Side-chain replacements in a minibinder against ribonuclease VapC

The starting design is a 63-residue minibinder whose two helices lie across a mostly helical face of its target, ribonuclease VapC. Every structure and every effect on binding described here is a computer prediction, not a measurement.

Target sequence: MERSLLDTDVYSEILRSKNPKIVERSDIYRAQFDRFTLSTVTVVELVSGLQRLQRNARIEALLDALDAEEVLPIDLDSATIAGRIHGDLVRTGRTIGHADPMIAAVAIRYALTLVTGNTQHFQRIVDLGYPLRLDDWRS

Starting binder sequence: MSPQQEQLVYMLEFFANLRRTLEELVVEARRAGGNAEKTVRRLRKMIRMSDEEYGIVARLLAQ

Backbone model:
Amino acid sequence: MERSLLDTDVYSEILRSKNPKIVERSDIYRAQFDRFTLSTVTVVELVSGLQRLQRNARIEALLDALDAEEVLPIDLDSATIAGRIHGDLVRTGRTIGHADPMIAAVAIRYALTLVTGNTQHFQRIVDLGYPLRLDDWRS
Amino acid sequence: MSPQQEQLVYMLEFFANLRRTLEELVVEARRAGGNAEKTVRRLRKMIRMSDEEYGIVARLLAQ
């Protein structure tokens, strides 16, 4: 397997152990790389969702689980890439929201394969010529 | 405002919201008592990351 960035939904499914294909792939990945790699974008999305539901104990459990993982920040290069991706998507009439350009930018910046179930959304970024690699652990 | 600038403004709000939520959790962790020190350290680590990310985006917008 390639070193990979997990999108928010994939990481959520791992935590819930809901999809046996995702669980199997995640076990193989962890055996090879030890830690999952996530962006701070995923942390914000998960914490915000749990905060809206006032699930503070779940937020604390999430942060405890994340101690074992690699959490990558937005840096200058990835912020610049995110802005360019969004601009290109708007210019071509193919906007996909603001979080997806950030996640894609982190994957590109750190040379990671993006693991997502939303490959059709991110394919638009690949089609623009960005060096984004995609994988889907559900298939 | 350009679409690129719109994305950067969104990112500022994104990290500011994370910081606000994490600060509230620090207050709650200390109020709960017990052995809160590990939880506070983890929260403050995330706050530092969020502050650095915010600063990077803010400087990019100022260019």

The binder's first helix sets Met11, Phe14, Phe15 and Leu18 against a nonpolar stretch of the target that includes Val41, Val44, Val47, Ile74 and Met102. Its second helix runs from target Glu60, Asp64 and Asp67 past Val43 and Thr40 to Leu76. Each step makes one or more replacements in the current lead, meaning the best binder so far, and is compared with it.

1. What does Leu18Gly do in the first helix, where the leucine rests on target Val44 and Val47? Computed binding goes down sharply, and the starting design remains the current lead. The variant has no reliable placement on the target. Glycine removes nonpolar contact and makes a helix more flexible, costs that this particular sequence apparently cannot absorb.

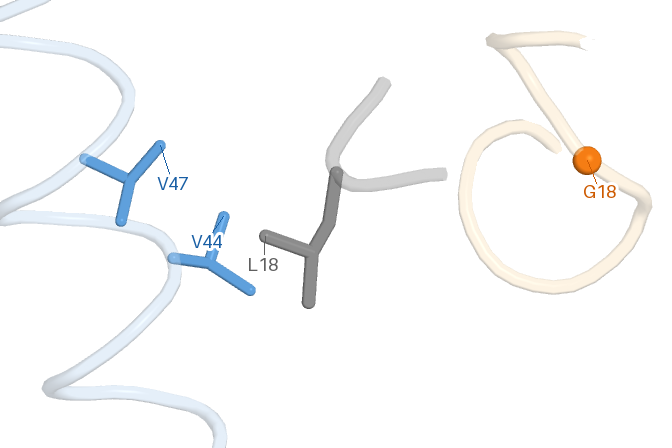
Leu18Gly laid onto the earlier design's pose near target Val44 and Val47, with the old side chain in gray, the new residue in orange and target residues in blue. Only one of the repeated predictions is pictured each time, with dashes for its possible hydrogen bonds; some don't hold up in repeat predictions, and the text doesn't count them.

2. How does Leu22Tyr fare, at a first-helix position with no consistent target contact? It is predicted to be damaging and is set aside. The tyrosine only grazes target Val43 and Val47. Binder Met49 gains contact with target Thr40, but binder Met46 and Arg42 lose their packing against target Val43 and Asp67, respectively. In these surroundings, the ring may crowd its neighbors.

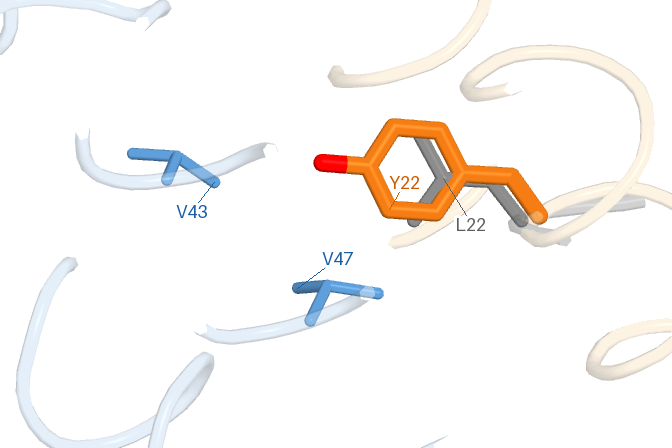
Leu22Tyr beside target Val43 and Val47.

3. What follows from pairing Leu8Tyr with Glu52Ala? Leu8, in the first helix, touches target Ala79, while Glu52, in the second, has no regular partner on the target. Computed binding goes up, and both replacements enter the current lead. Tyr8 lies against target Gly83, and Ala52 stays out of the interface. Glycine may offer a flat surface for the ring, and alanine may steady the binder's helix, but their contributions cannot be separated.

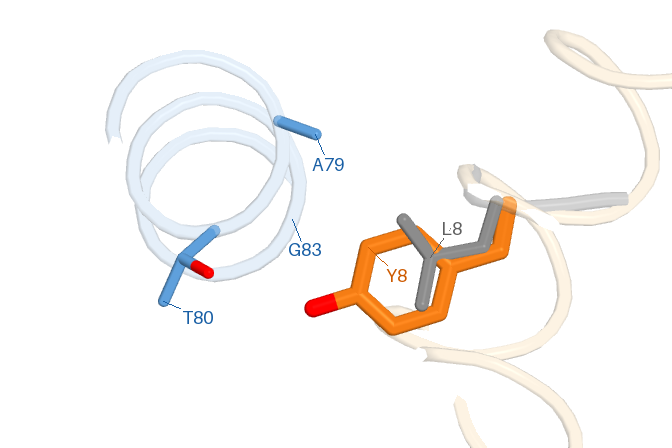
Leu8Tyr with target Ala79, Thr80 and Gly83.

4. Does Pro3Ala matter at the start of the first helix, where proline meets target Val90? It is predicted to be tolerated, with no clear gain, so Pro3 stays. Alanine touches the same valine, suggesting that either small side chain can serve at this edge.

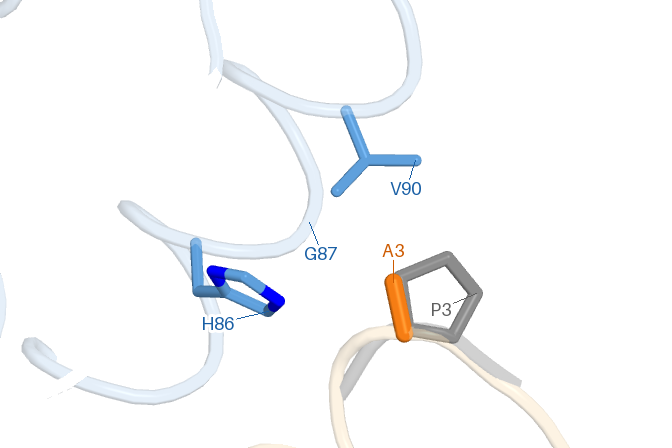
Pro3Ala near target His86, Gly87 and Val90.

5. What happens when Phe14Trp is combined with Leu43Gly? Phe14 sits among target Val41, Val44 and Met102, and Leu43, in the second helix, leans on target Leu63. The pair is predicted to be severely damaging and is dropped. No dependable bound arrangement emerges. Tryptophan may be too bulky, glycine may loosen the second helix, or both may contribute.

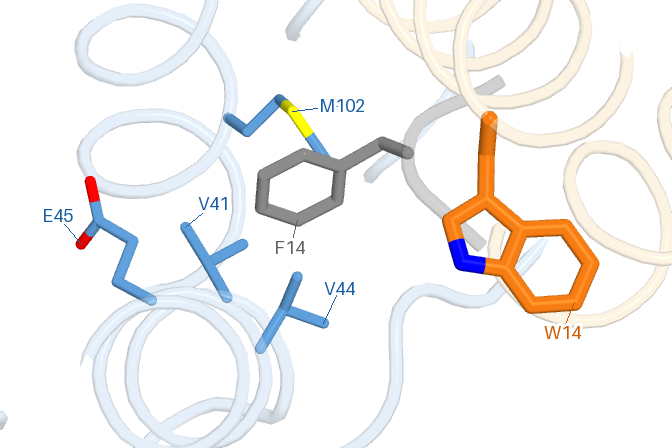
Phe14Trp superimposed on the earlier design's pose, with target Val41, Val44, Glu45 and Met102.

6. What is the effect of Ile56Trp, late in the second helix, where isoleucine contacts target Asp75 and Leu76? Computed binding goes down steeply, and Ile56 is kept. The binder's position becomes uncertain, possibly because the large double ring cannot fit so close to the target's surface.

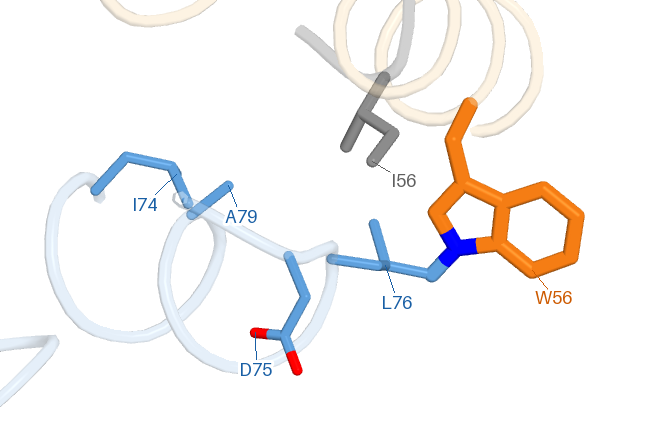
Ile56Trp with target Ile74, Asp75, Leu76 and Ala79.

7. How do Glu6Leu and Glu53Tyr act together? Glu6, in the first helix, just brushes target His86 and His98. Glu53, in the second, nestles against target Thr40, Pro73 and Ile74, hydrogen bonding to Thr40 and the Ile74 backbone. The combination is predicted to be highly damaging, and neither replacement is kept. The complex is no longer modelled with confidence. Losing the hydrogen bonds of Glu53 seems the likelier cause, since tyrosine cannot mimic a carboxylate, though neither change is tested alone.

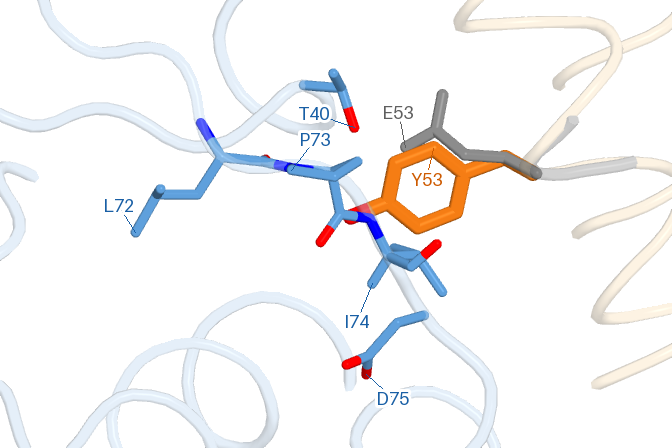
Glu53Tyr laid onto the earlier design's pose, with target Thr40, Leu72, Pro73, Ile74 and Asp75.

8. What comes of Met46Leu, where the second helix covers target Val43? It is predicted to be advantageous and joins the current lead. Leucine keeps that contact. Elsewhere, binder Gln4, Leu22 and Glu28 reach target Arg84, Val47 and Arg55, respectively, while Glu28 loses its hydrogen bond to target Asn56 and binder Arg42 stops packing against target Asp64. Being less flexible than methionine, leucine may hold this nonpolar junction in a better-defined shape.

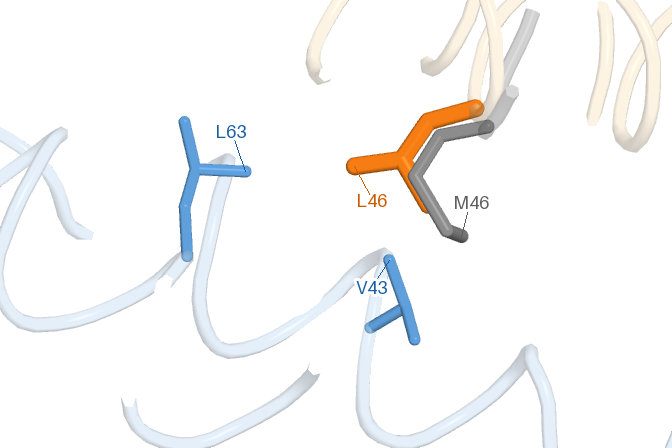
Met46Leu beside target Val43 and Leu63.

9. What does Leu18Gly do in the current lead, where the leucine still rests on target Val44 and Val47? This time computed binding goes up, and the replacement is carried forward. Gly18 only skims target Val44 and Ser48. Binder Met11, Phe14 and Leu25 gain contact with target Ala82, Glu45 and Gln51, respectively, while the packing gained in step 8 recedes. Removing the side chain may let the first helix settle differently. The reversal from step 1 must depend on one or more of the replacements at binder positions 8, 46 and 52.

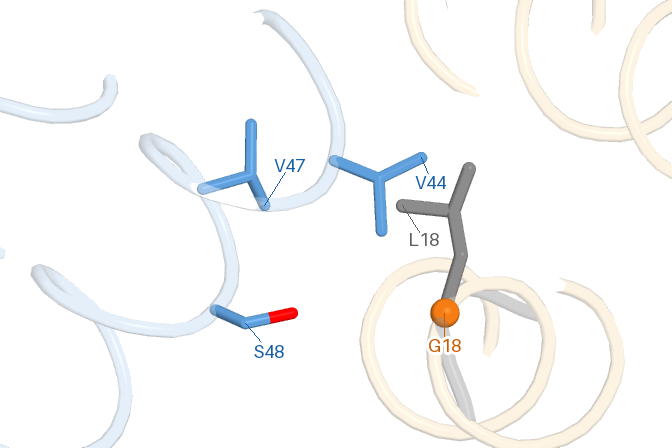
Leu18Gly with target Val44, Val47 and Ser48.

10. How does the design respond to Leu22Val, given that the leucine now makes only glancing contact with target Val47? Computed binding goes down a long way, so the valine is rejected. No convincing docked position remains, which so faint a contact does little to explain. Valine is shorter and less suited to helices, and may give poor support one turn from binder Gly18.

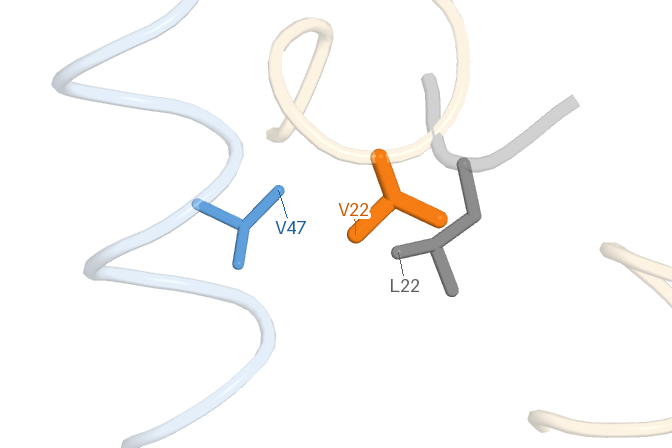
Leu22Val overlaid on the earlier design's pose beside target Val47.

11. What about Met11Phe together with Glu28Asp, both in the first helix? Met11 lies among target Ile74, Ala79, Ala82 and Met102, and Glu28 now hydrogen bonds to target Gln51. The pair is predicted to be very damaging and is discarded. The binder cannot be placed reliably. A rigid ring may not fit where methionine bends, and aspartate has less reach than glutamate, but either could be responsible.

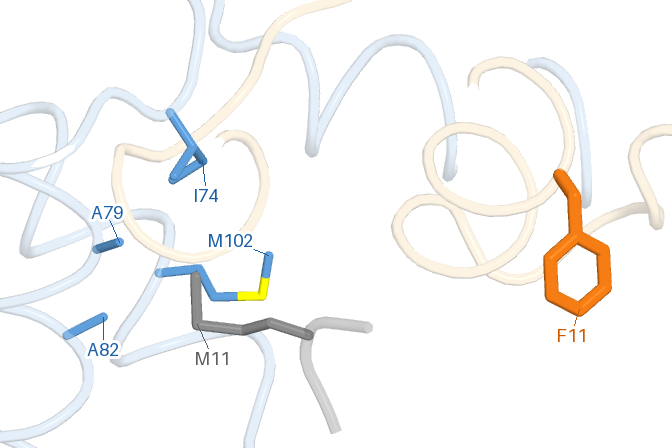
Met11Phe laid onto the earlier design's pose among target Ile74, Ala79, Ala82 and Met102.

12. What does Phe14Tyr change, by adding a hydroxyl to the ring that contacts target Val41, Val44, Glu45 and Met102? Computed binding goes down drastically, and phenylalanine stays. There is no trustworthy complex to inspect, but the hydroxyl probably lacks either room or a well-placed hydrogen-bond partner in this largely nonpolar pocket.

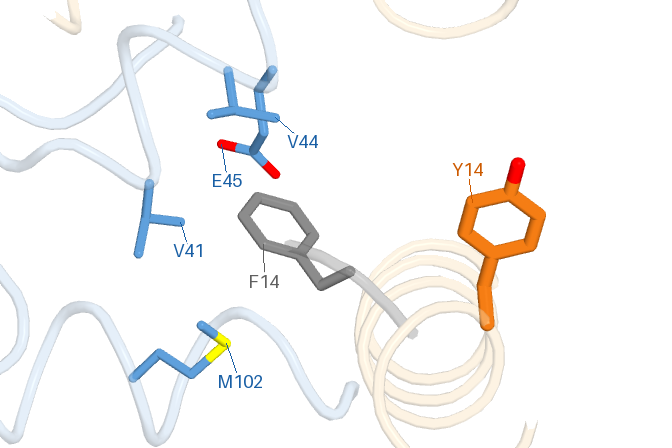
Phe14Tyr superimposed on the earlier design's pose, with target Val41, Val44, Glu45 and Met102.

13. How does Met11Val fare in the space that methionine fills between target Ile74, Ala79, Ala82 and Met102? It is predicted to be severely damaging and is not adopted. The binding arrangement becomes doubtful. This single replacement shows that position 11 matters in its own right, plausibly because it needs a long, flexible side chain to reach into the pocket.

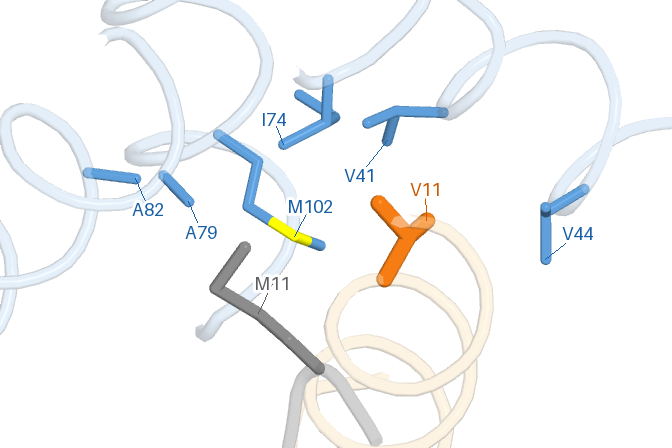
Met11Val with target Val41, Val44, Ile74, Ala79, Ala82 and Met102.

14. What results from Thr39Asn, early in the second helix, where threonine hydrogen bonds to target Glu60? Computed binding is essentially unchanged, and the current lead stands. Asparagine preserves the bond and also touches target Leu63, while binder Gln4 regains target Arg84. Either small polar side chain seems adequate here.

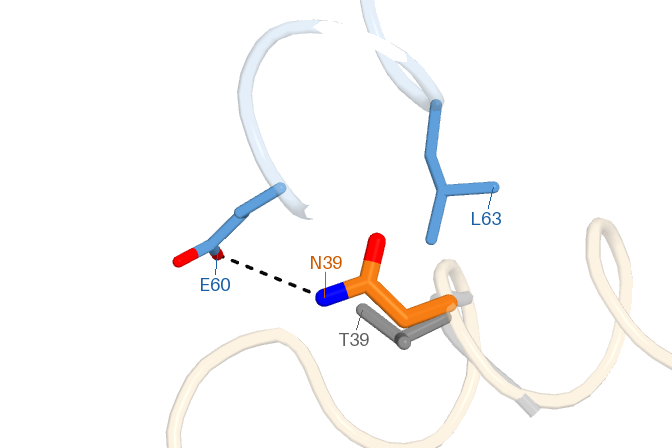
Thr39Asn near target Glu60 and Leu63.

15. What happens with Ile56Val, which trims the side chain lying against target Asp75 and Leu76? The replacement is predicted to be tolerated but brings no clear benefit, so it is not carried forward. Valine keeps only the Leu76 contact. Together with step 6, this suggests that the site accepts a small loss of volume more readily than a large addition.

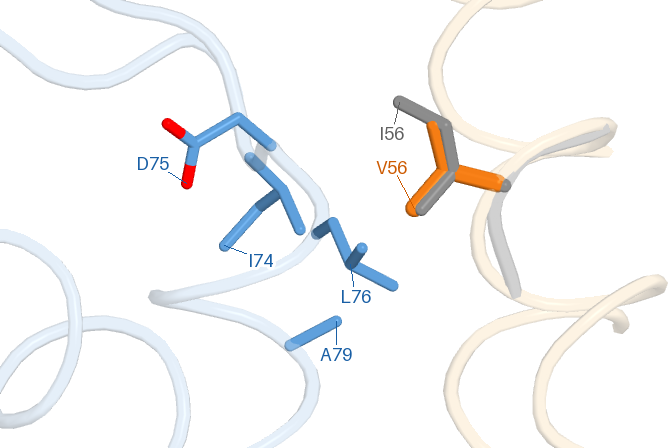
Ile56Val with target Ile74, Asp75, Leu76 and Ala79.

16. What is the effect of Arg42Asn? This second-helix arginine lies against target Leu63 and Asp64 and forms salt bridges with Asp64 and Asp67. Computed binding stays about level, and Arg42 is retained. Asparagine hydrogen bonds to target Asp67, and binder Lys38 forms a salt bridge with that same aspartate, perhaps compensating for the arginine. Binder Thr39 loses its bond to target Glu60.

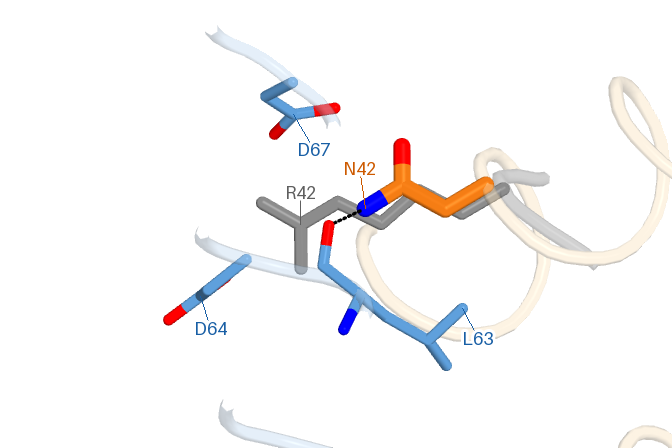
Arg42Asn beside target Leu63, Asp64 and Asp67.

17. And what of Arg42Gly, which removes the side chain contacting target Leu63, Asp64 and Asp67 altogether? It too is predicted to be tolerated, without displacing the current lead. Glycine makes no lasting target contact, and binder Thr39 again loses its hydrogen bond. However, binder Lys38 pairs with both target aspartates, and binder Gln4 touches target Arg84. The acidic patch can apparently take its positive partner from either turn of the helix.

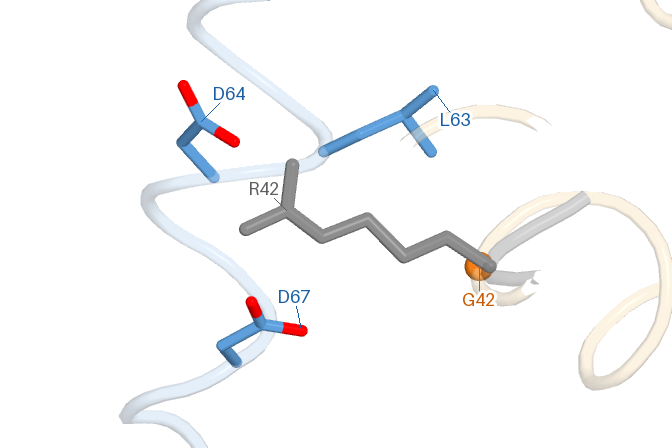
Arg42Gly beside target Leu63, Asp64 and Asp67.

18. How does Phe14Asn fare in the pocket that the ring occupies among target Val41, Val44, Glu45 and Met102? Computed binding goes down greatly, and Phe14 remains. The prediction finds no secure seat for the binder. A small polar amide would probably leave the pocket underfilled and, like the hydroxyl in step 12, be costly to bury.

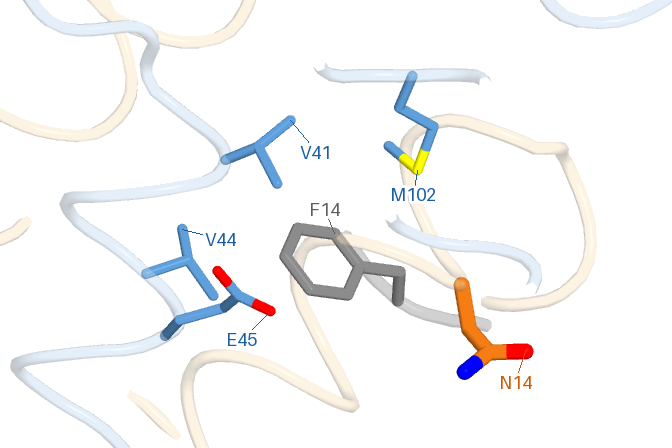
Phe14Asn overlaid on the earlier design's pose, with target Val41, Val44, Glu45 and Met102.

19. What does Leu22Tyr do in the current lead, where the leucine only brushes target Val47? Here it is predicted to be advantageous, and it is adopted. Tyrosine settles against target Val44 and Val47, while binder Leu25 loses contact with target Gln51. Binder Leu18 once covered these same valines, so the ring plausibly uses space opened by Leu18Gly. That would explain the contrast with step 2, although the two backgrounds also differ elsewhere.

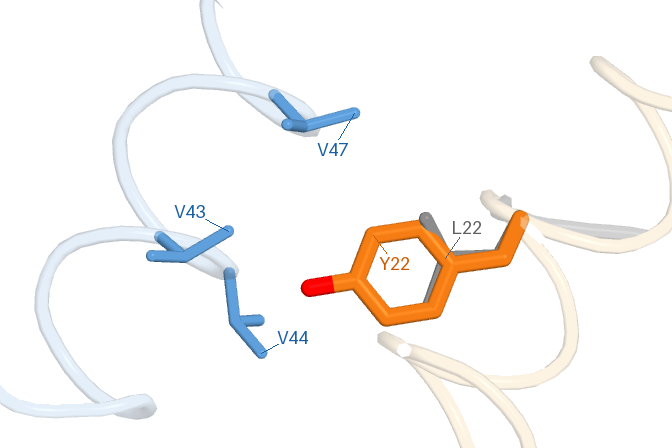
Leu22Tyr with target Val43, Val44 and Val47.

The best design overall is the one from step 19, carrying Leu8Tyr, Leu18Gly, Leu22Tyr, Met46Leu and Glu52Ala. Its computed binding is far better than that of the starting design, and its interface is modelled with confidence.

Final binder sequence: MSPQQEQYVYMLEFFANGRRTYEELVVEARRAGGNAEKTVRRLRKLIRMSDAEYGIVARLLAQ

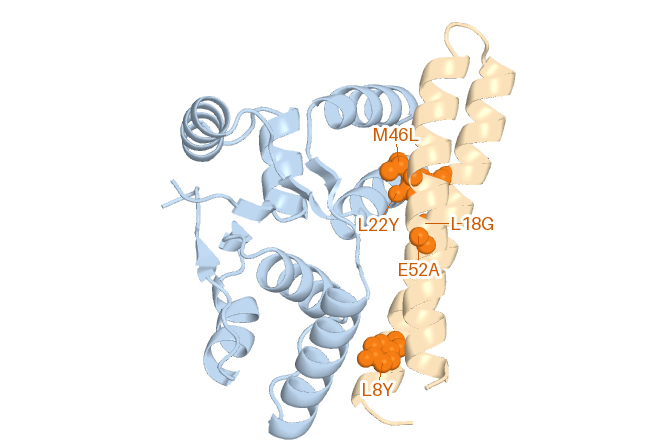
The whole final complex, with the target in pale blue, the binder in pale orange and the side chains that differ from the start as orange spheres.

Against this face of VapC, the predictions favor a closely fitted nonpolar center. They prefer flexible methionine at binder position 11, against target Ala79, Ala82 and Met102, and phenylalanine at position 14, against target Val41, Val44 and Met102. Leucine is preferred to methionine at position 46, over target Val43. Tyrosine at 22 is favored for covering target Val44 and Val47 in the design with glycine at 18, although each is predicted to be damaging when placed alone in the starting design. Binder Tyr8 and Ala52 are supported only as a pair.

Around that center, the predictions favor keeping binder Glu53, with its hydrogen bonds to target Thr40 and the Ile74 backbone, and binder Leu43, against target Leu63, though the evidence for both comes from paired replacements. Binder position 56 suits a compact branched side chain. Positions 3, 39 and 42 are more forgiving, the last perhaps because binder Lys38 can supply the charge. The changes to avoid, as modelled, are polar groups at 14, valine at 11 or 22, tryptophan at 56 and, less certainly, added bulk at 11 or 14.